A binder to this site on the MmcQ/YjbR family DNA-binding protein from an Acidobacteriota bacterium had to reconcile several kinds of chemistry. The surface mixed strands and a loop offering backbone hydrogen bonds with charged side chains and a cluster of aromatic rings. Every structure and every effect on binding described here was predicted by computation, not measured.

Target sequence: MSYEAMRRLALALPGVEEGTCYGTPAWRVAGKLFARLREDGALVLRTDLDERERLMSSDPEAFYVTDHYLAYPWVLVRLSNVRRDRLRALIDSAWQRSAPKTLRADVGPRGKKA

Starting nanobody: EVQLVESGGGLVQPGGSLRLSCAASGVTSSIVASGWFRQAPGKGREFVATHARIGSGYRTNYADSVKGRFTISRDNAGNSVYLQMNSLRAEDTAVYYCLFEEERNIEGLITTEYWGQGTQVTVSS

The predicted pose of the binder on its target:
């Protein structure tokens, strides 16, 4: 996946605004960070510690963590090693972990995102 | 409370130059980055440039669309950030917003953004 394709996936979600985190691109919903790009091109995504372990175990070439994030619910993603459909699902999940309940309610079982 | 005031916008012809300024007040010692975004009518905010602390030094980043034409800088005290815009084009027309990032030690290295009110830049013949 390219950066521009990833960026479009993030911005398509309800209430997402682009800003920065330590001077590199970042995406927030209602002020809560769910994704940021590192200078080296790695995408840092909100997750939980159990899911991070599963991702890293199943696909260590795509998913990893650094000491800096080890105690926190973030996973690092090598964009070149992740397919679009999988990255979309991961970004959507990161957004759901951070979005307020009212925004999540706009995405019904069969509906489109608002 | 951190407050930001942009200045330096205006009307300029293609190929011209402008220098934007952003002054911060109420700044704490935990400001780790500053920068500029812009928003054209009917579009979302887009990244332009940042100046960010990296260890004991600093790093600048630019959007591809402005590399080589725009230069971000800050004063020695770090309370003001500037954007020198050269070789301006019609597509640079937008409201330009400055931002400052305050470090928050919540769930990792997370920052809070403070945004200015914006200054209009219009590039038109």
């Amino acid at each position: 996946m390219s950066y521009e394709a990833m960026r479009r996936l993030a911005l398509a979600l309800p209430g997402v605004e682009e800003g920065t985190c330590y001077g590199t691109p970042a995406w927030r919903v209602a002020g809560k960070l769910f994704a940021r790009l590192r200078e080296d091109g790695a995408l840092v995504l909100r997750t939980d510690l159990d899911e991070r372990e599963r991702l890293m175990s199943s696909d260590p070439e795509a998913f990893y963590v650094t000491d800096h994030y080890l105690a926190y619910p973030w996973v690092l993603v090598r964009l070149s090693n992740v397919r679009r459909d999988r990255l979309r699902a991961l970004i959507d999940s990161a957004w759901q972990r951070s979005a307020p309940k009212t925004l999540r309610a706009d995405v019904g079982p069969r509906g489109k995102k608002a | 409370e951190v407050q930001l005031v942009e200045s330096g916008g205006g009307l300029v012809q293609p190929g011209g130059s402008l220098r934007l300024s952003c002054a911060a007040s109420g700044v704490t010692s935990s400001i780790v980055a500053s920068g500029w975004f812009r928003q054209a009518p009917g579009k979302g905010r887009e990244f332009v440039a940042t100046h960010a602390r990296i260890g004991s030094g600093y790093r600048t980043n630019y959007a591809d669309s402005v590399k080589g034409r725009f230069t971000i800088s800050r004063d020695n005290a770090g309370n003001s950030v500037y954007l020198q815009m050269n070789s301006l084009r019609a597509e640079d027309t937008a409201v330009y917003y400055c931002l400052f990032e305050e470090e928050r030690n919540i769930e990792g290295l997370i920052t809070t953004e403070y945004w200015g009110q914006g200054t209009q830049v219009t590039v038109s013949s």

Residues are numbered sequentially along each chain, without an antibody numbering scheme. Replacements were made in the nanobody, and each mutant was compared with the parent, the best design up to that point.

The first mutant combined A33V in CDR1 with E107M and G108V in CDR3. Ala33 had rested on target Tyr22, Glu107 had made a salt bridge to target Arg46 and a backbone hydrogen bond to Trp74, and Gly108 had grazed target Tyr72. The set was predicted to be very harmful, and no reliable complex emerged. Losing the salt bridge or crowding the two small positions could have been responsible.

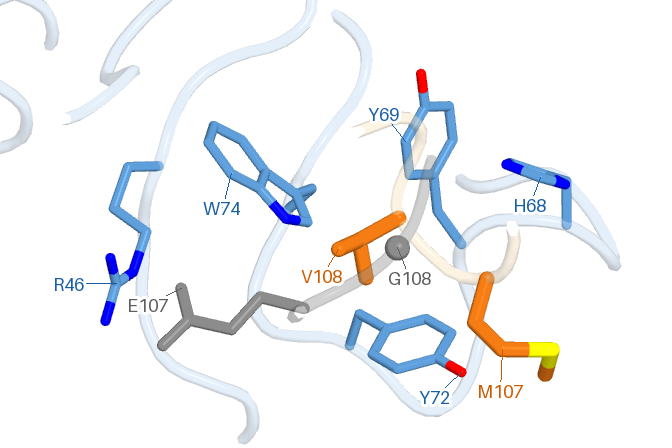
E107M and G108V laid onto the parent's pose near target Arg46, Tyr72 and Trp74, with old side chains gray, new ones orange and target residues blue. The close-ups each come from a single predicted structure, whose polar contacts are dashed; the text goes by what most predictions agree on, which may be fewer bonds.

E103I replaced a CDR3 glutamate that lay against target Tyr22 and hydrogen-bonded to it. It was computed to be strongly unfavorable, leaving the binding mode uncertain. Isoleucine cannot hydrogen-bond through its side chain, so the polar contact probably mattered.

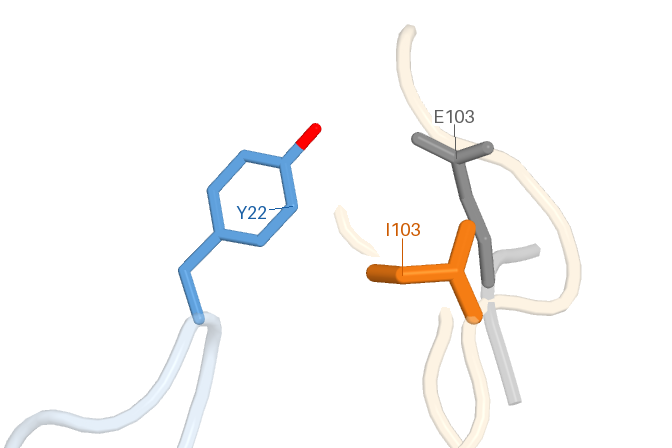
E103I beside target Tyr22.

E113L changed a CDR3 glutamate that touched target Gly19, hydrogen-bonded to the Thr20 backbone and formed a salt bridge with Arg28. The replacement was predicted to be helpful, and this mutant became the parent. Leu113 kept only the Gly19 contact. Elsewhere, binder Trp115 reached target Gly19 and Leu109 reached target Tyr69, while Glu103 stopped packing on target Tyr22. Glycine leaves a strand's face open, and a nonpolar cover may have suited it better than a carboxylate, which is costly to strip of water.

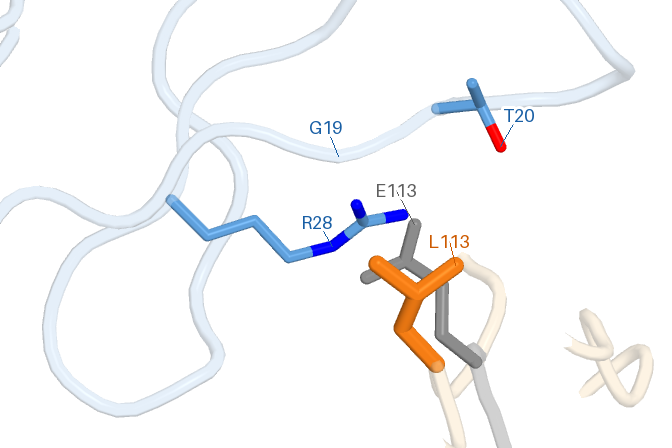
E113L with target Gly19, Thr20 and Arg28.

S30N, I54V and L99I came together, one in each CDR. Ser30 had no lasting contact, while Ile54 brushed target Glu39 and Leu99 brushed target Thr20. The trio was computed to be favorable and was carried forward. Asn30 and Val54 made no stable contact, and Ile99 stayed marginal. Binder Phe47, however, gained a backbone hydrogen bond to target Glu18 and packing on Pro25, and Glu103 settled back against target Tyr22, though a few contacts elsewhere lapsed. The effect seemed indirect and could not be assigned to one replacement.

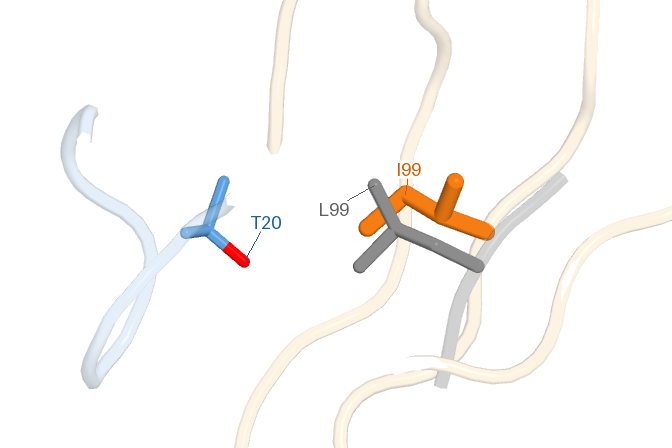
L99I near target Thr20.

E101Q altered a CDR3 glutamate that lay against target Thr20 and Cys21 and hydrogen-bonded to Thr20 and to the backbone of Tyr22 and Gly23. Its predicted effect was severely deleterious, with no dependable placement of the nanobody. Glutamine keeps the shape but exchanges a charged oxygen for a donor group, which suggested that the target loop's backbone NH groups needed a carboxylate.

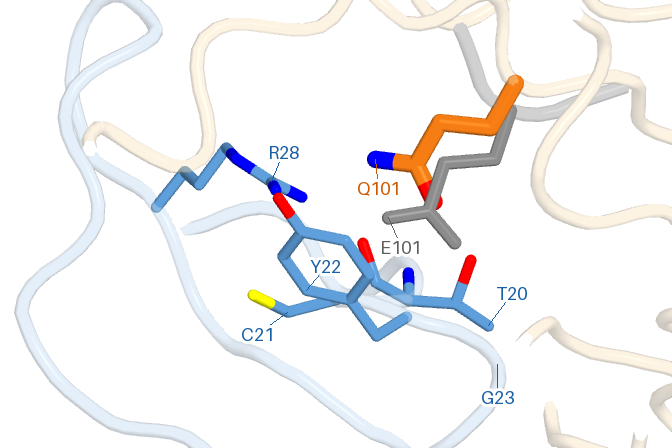
E101Q on the parent's pose, with target Thr20 to Gly23.

E101Y put an aromatic ring in place of the same glutamate, at target Thr20 to Gly23. This was predicted to be highly harmful and gave no credible complex. A bulky phenol was unlikely to reproduce the carboxylate's closely spaced hydrogen bonds.

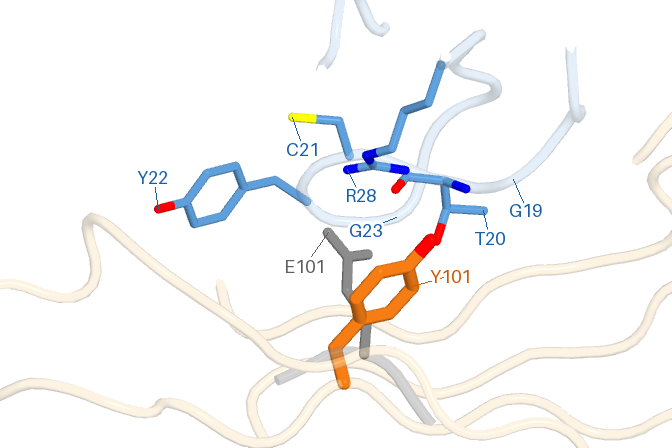
E101Y on the parent's pose, with target Gly19 to Gly23.

T111Y enlarged a CDR3 threonine that touched target Tyr22 and hydrogen-bonded to Arg28. The mutant was computed to be very unfavorable, and its pose was unresolved. Tyrosine has a hydroxyl too, but probably held it too far out to serve.

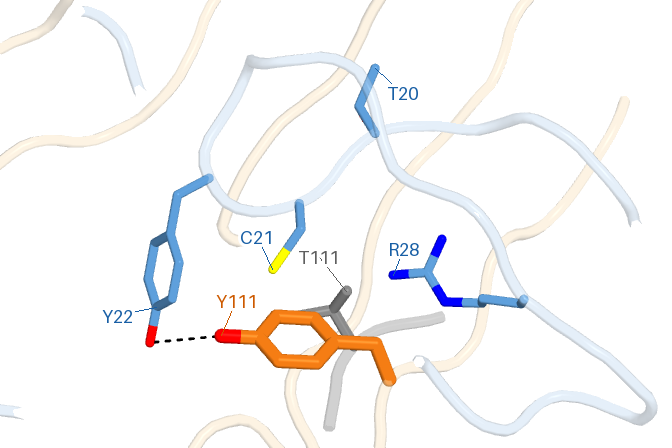
T111Y with target Tyr22 and Arg28.

T111I offered a side chain branched like threonine at that spot between target Tyr22 and Arg28. It was predicted to be strongly deleterious. Ile111 packed on target Cys21 and Tyr22 and bonded to Arg28 through its backbone, but the side-chain hydrogen bond was gone, as were binder Phe47's contacts with target Glu18 and Pro25. Extra nonpolar contact apparently could not make up for a well-placed hydroxyl.

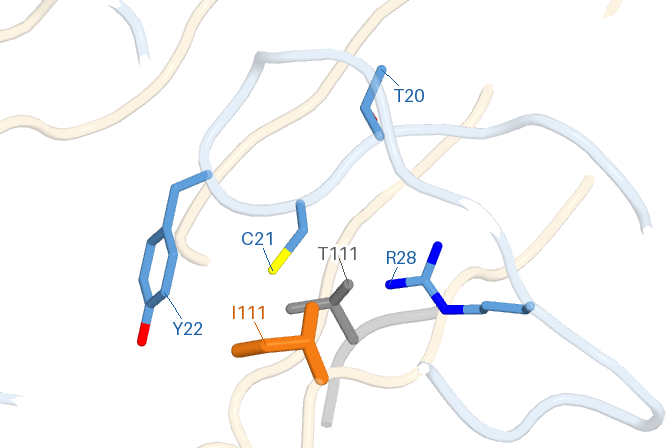
T111I with target Cys21, Tyr22 and Arg28.

Another mutant carried T50H, R59L and I106Y. In CDR2, Thr50 had sat on target Gly23 and hydrogen-bonded to its backbone, and Arg59 had leaned on target Glu39; Ile106 in CDR3 had skimmed target Tyr22. The combination was predicted to be very harmful, with no trustworthy pose. Histidine may have been too large so near the target backbone, although the other replacements could have contributed.

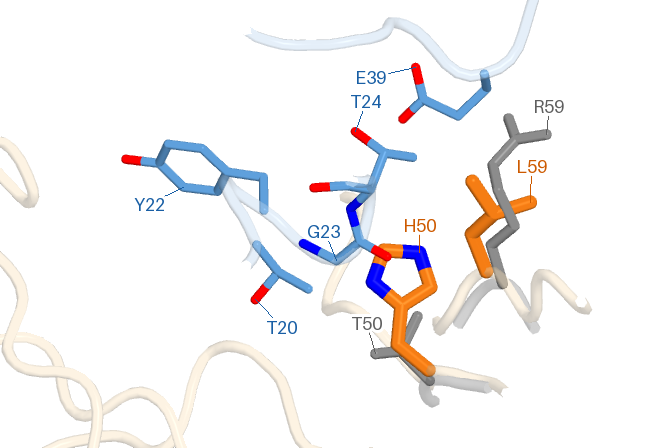
T50H and R59L on the parent's pose, near target Gly23 and Glu39.

E101H placed an imidazole where the glutamate had bonded to target Thr20, Tyr22 and Gly23. The computed result was strongly unfavorable, without a settled complex. Histidine can accept a hydrogen bond but, like glutamine and tyrosine, lacks the negative charge that this loop appeared to favor.

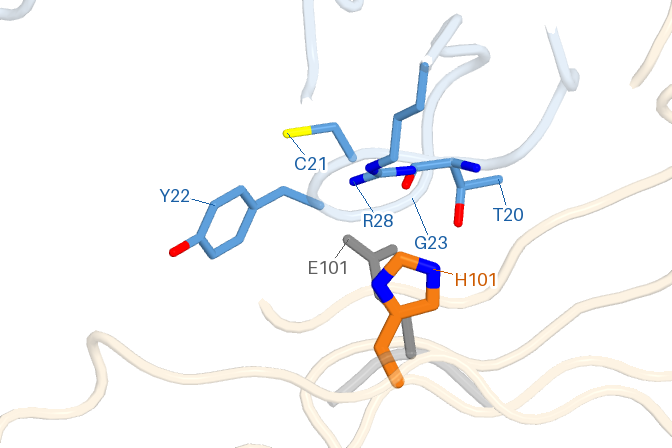
E101H on the parent's pose, with target Thr20 to Gly23.

E103V, L109I and T111E were combined in CDR3. Glu103 had bonded to target Tyr22, Leu109 had packed on target Leu33 and Tyr69, and Thr111 had engaged target Tyr22 and Arg28. Together they were predicted to be severely deleterious, and the nanobody found no convincing position. Two polar residues that had been sensitive on their own were altered at once, so little could be learned about Ile109.

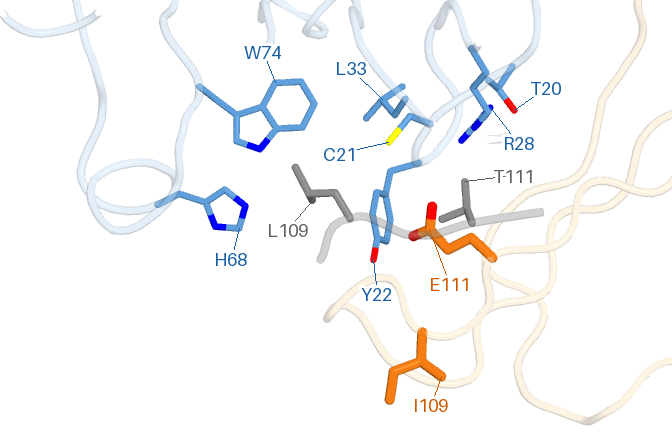
L109I and T111E on the parent's pose, near target Tyr22, Arg28 and Leu33.

T50Y and T111S replaced the threonines that hydrogen-bonded to target Gly23 and Arg28, respectively. The pair was predicted to be highly harmful and yielded no reliable pose. Serine retains a short-reach hydroxyl, making the bulk of Tyr50 the likelier cause, though neither was tested alone.

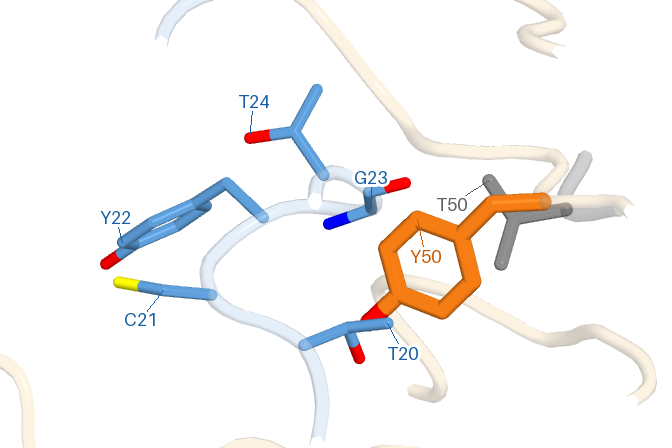
T50Y on the parent's pose, with target Thr20 to Thr24.

I99K was paired with T111I. Ile99 had only grazed target Thr20, whereas Thr111 had contacted target Tyr22 and Arg28. This mutant was computed to be very unfavorable, with an uncertain binding mode. T111I had already been costly alone, which obscured the lysine's part.

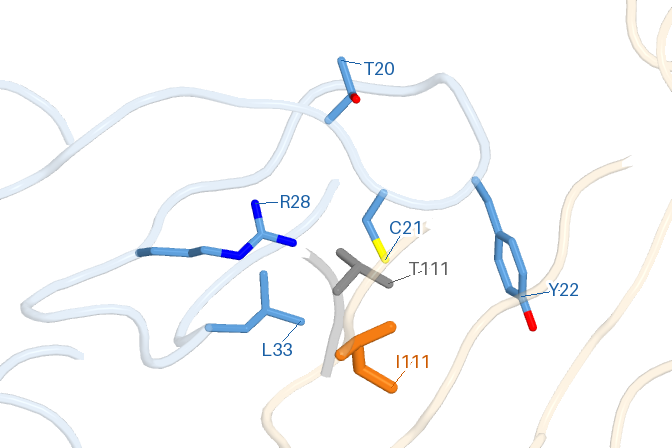
T111I near target Tyr22, Arg28 and Leu33.

G108F and I110Y introduced aromatic rings at CDR3 positions that had no persistent target contact in the parent. They were predicted to be strongly beneficial, and both passed into the new parent. Phe108 nestled against target His68, Tyr69, Tyr72 and Trp74, while Tyr110 merely brushed target Gly31. Binder Leu109 also reached target Cys21, and Thr111 regained a backbone hydrogen bond to target Arg28. A phenyl ring buried among other aromatics was a plausible source of the gain, although the two replacements were not separated.

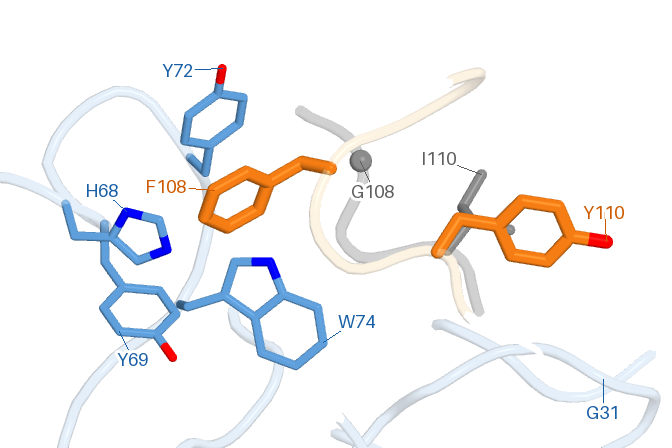
G108F and I110Y with target Gly31, His68, Tyr69, Tyr72 and Trp74.

R59K, Y110F and L113Y followed. Arg59 had touched target Glu39, Tyr110 had skimmed target Gly31, and Leu113 now covered target Gly19 and Thr20. The set was predicted to be very harmful. Lys59 kept its contact, Phe110 had no stable one, and Tyr113 lay on target Gly19 and Arg28. Binder Phe108 lost target His68 and Tyr69, and Phe47 lost its bond to target Glu18. The larger residue at 113 may have shifted the nanobody, but its role was not isolated.

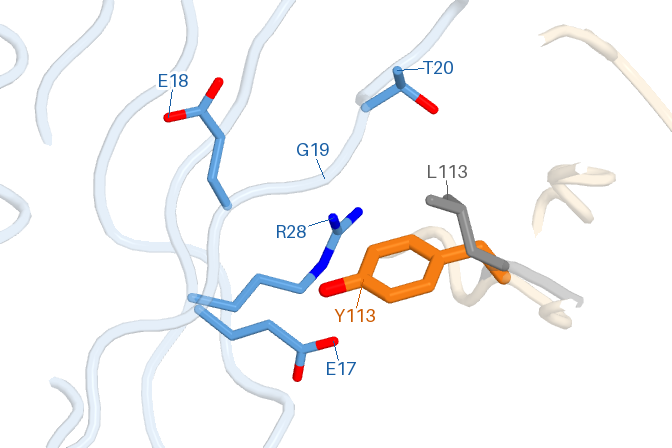
L113Y with target Glu17 to Thr20 and Arg28.

F108G and L113N removed the ring from the target's aromatic cluster and the leucine from target Gly19 and Thr20. The computed effect was strongly unfavorable. Asn113 hydrogen-bonded to target Arg28 and the Thr20 backbone, but Gly108 only grazed target Tyr72, and binder Leu109 lost target Cys21, Tyr22 and Leu33. The new polar bonds seemingly did not repay the lost packing.

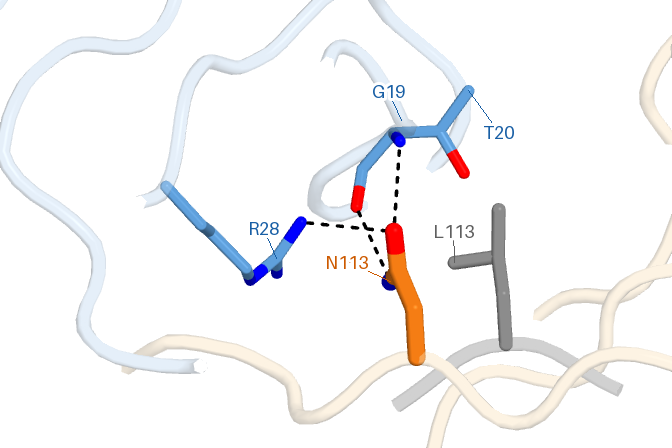
L113N with target Gly19, Thr20 and Arg28.

V32L, A33K and F108V were tried together. In CDR1, Val32 had rested on target Tyr22 and Ala33 had lightly touched Tyr22 and Gly23; Phe108 had occupied the target's aromatic cluster. The mutant was predicted to be severely deleterious and had no dependable pose. Valine was probably too small for the cluster, and the longer CDR1 side chains may have crowded the target loop.

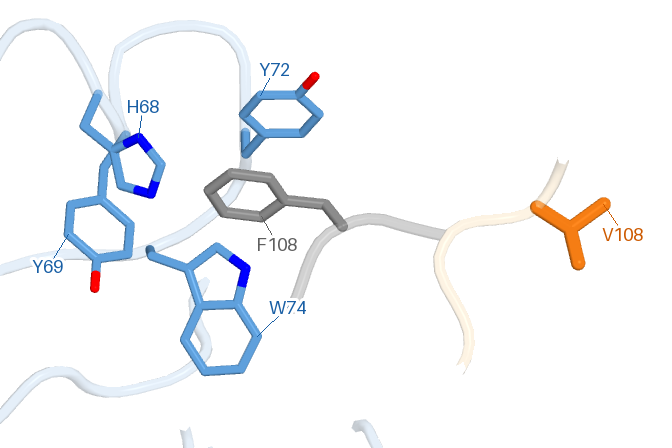
F108V on the parent's pose, among target His68, Tyr69, Tyr72 and Trp74.

A33P, E101K and E107D altered the alanine bordering target Tyr22 and Gly23, the glutamate bonded to that loop, and a glutamate that now just brushed target Lys32. They were predicted to be highly harmful, with no credible complex. Given the single replacements at 101, charge reversal there was the leading suspect.

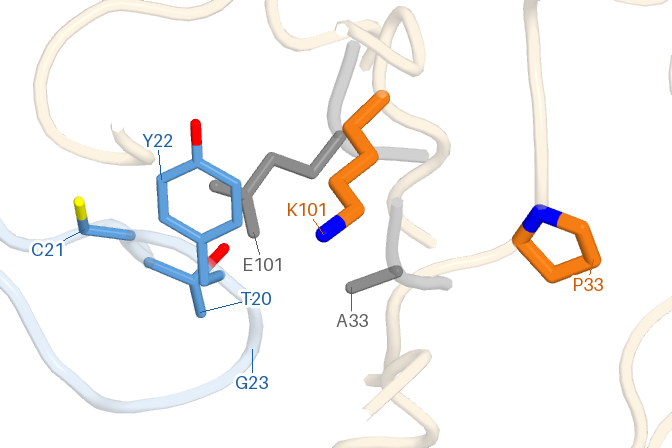
E101K and A33P on the parent's pose, with target Thr20 to Gly23.

F108I and L109Y changed the phenylalanine in the target's aromatic cluster and the leucine packed on target Cys21, Tyr22, Leu33, Tyr69 and Trp74. The pair was computed to be unfavorable. Ile108 made no lasting contact, while Tyr109 touched target Tyr22 and His68 and hydrogen-bonded to the histidine. Moving the ring along by one position apparently left much of the hydrophobic surface uncovered.

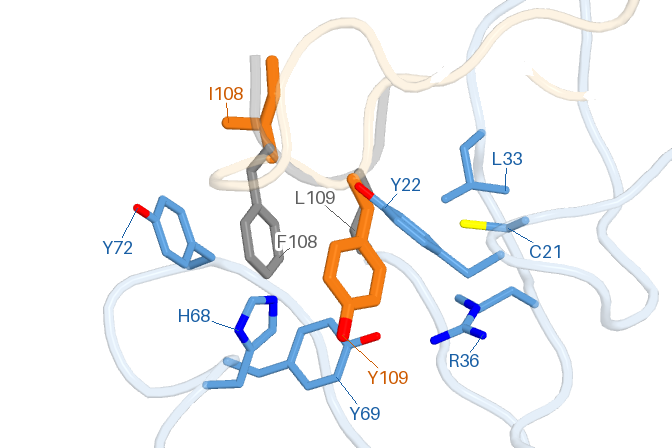
L109Y and F108I near target Tyr22, Leu33, His68 and Tyr69.

The best design overall carried S30N, I54V, L99I, G108F, I110Y and E113L. It was predicted to be far more favorable than the start, with a confidently modelled interface.

Final nanobody: EVQLVESGGGLVQPGGSLRLSCAASGVTSNIVASGWFRQAPGKGREFVATHARVGSGYRTNYADSVKGRFTISRDNAGNSVYLQMNSLRAEDTAVYYCIFEEERNIEFLYTTLYWGQGTQVTVSS

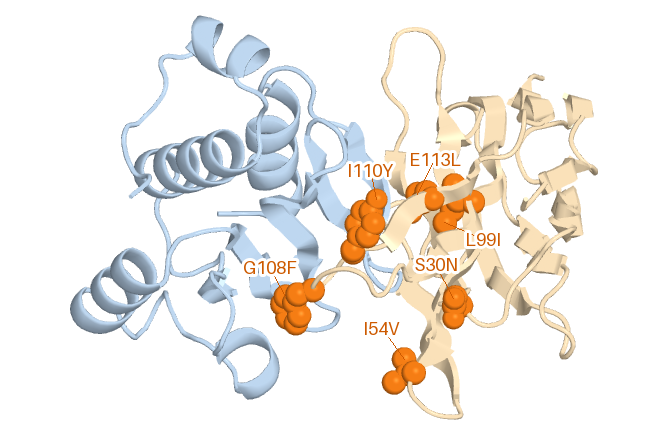
The whole final complex, with the target pale blue, the binder pale orange and side chains that differ from the start as orange spheres.

The predictions favored a precise polar grip on target Thr20 to Gly23, flanked by nonpolar packing. In the binder, that meant a carboxylate at 101, glutamate at 103 for target Tyr22, and threonine at 111 for target Arg28. Grouped replacements also pointed, less firmly, to a small hydroxyl side chain at 50 against target Gly23. Packing was best served by phenylalanine at 108 among target His68, Tyr69, Tyr72 and Trp74, leucine at 109 beside it, and leucine at 113 over target Gly19, with framework Phe37 and Phe47 covering the nearby strand. The changes to avoid were removing the charge at 101, making 103 or 111 nonpolar and, on evidence from combinations only, enlarging 33 or 50 or giving up the ring at 108.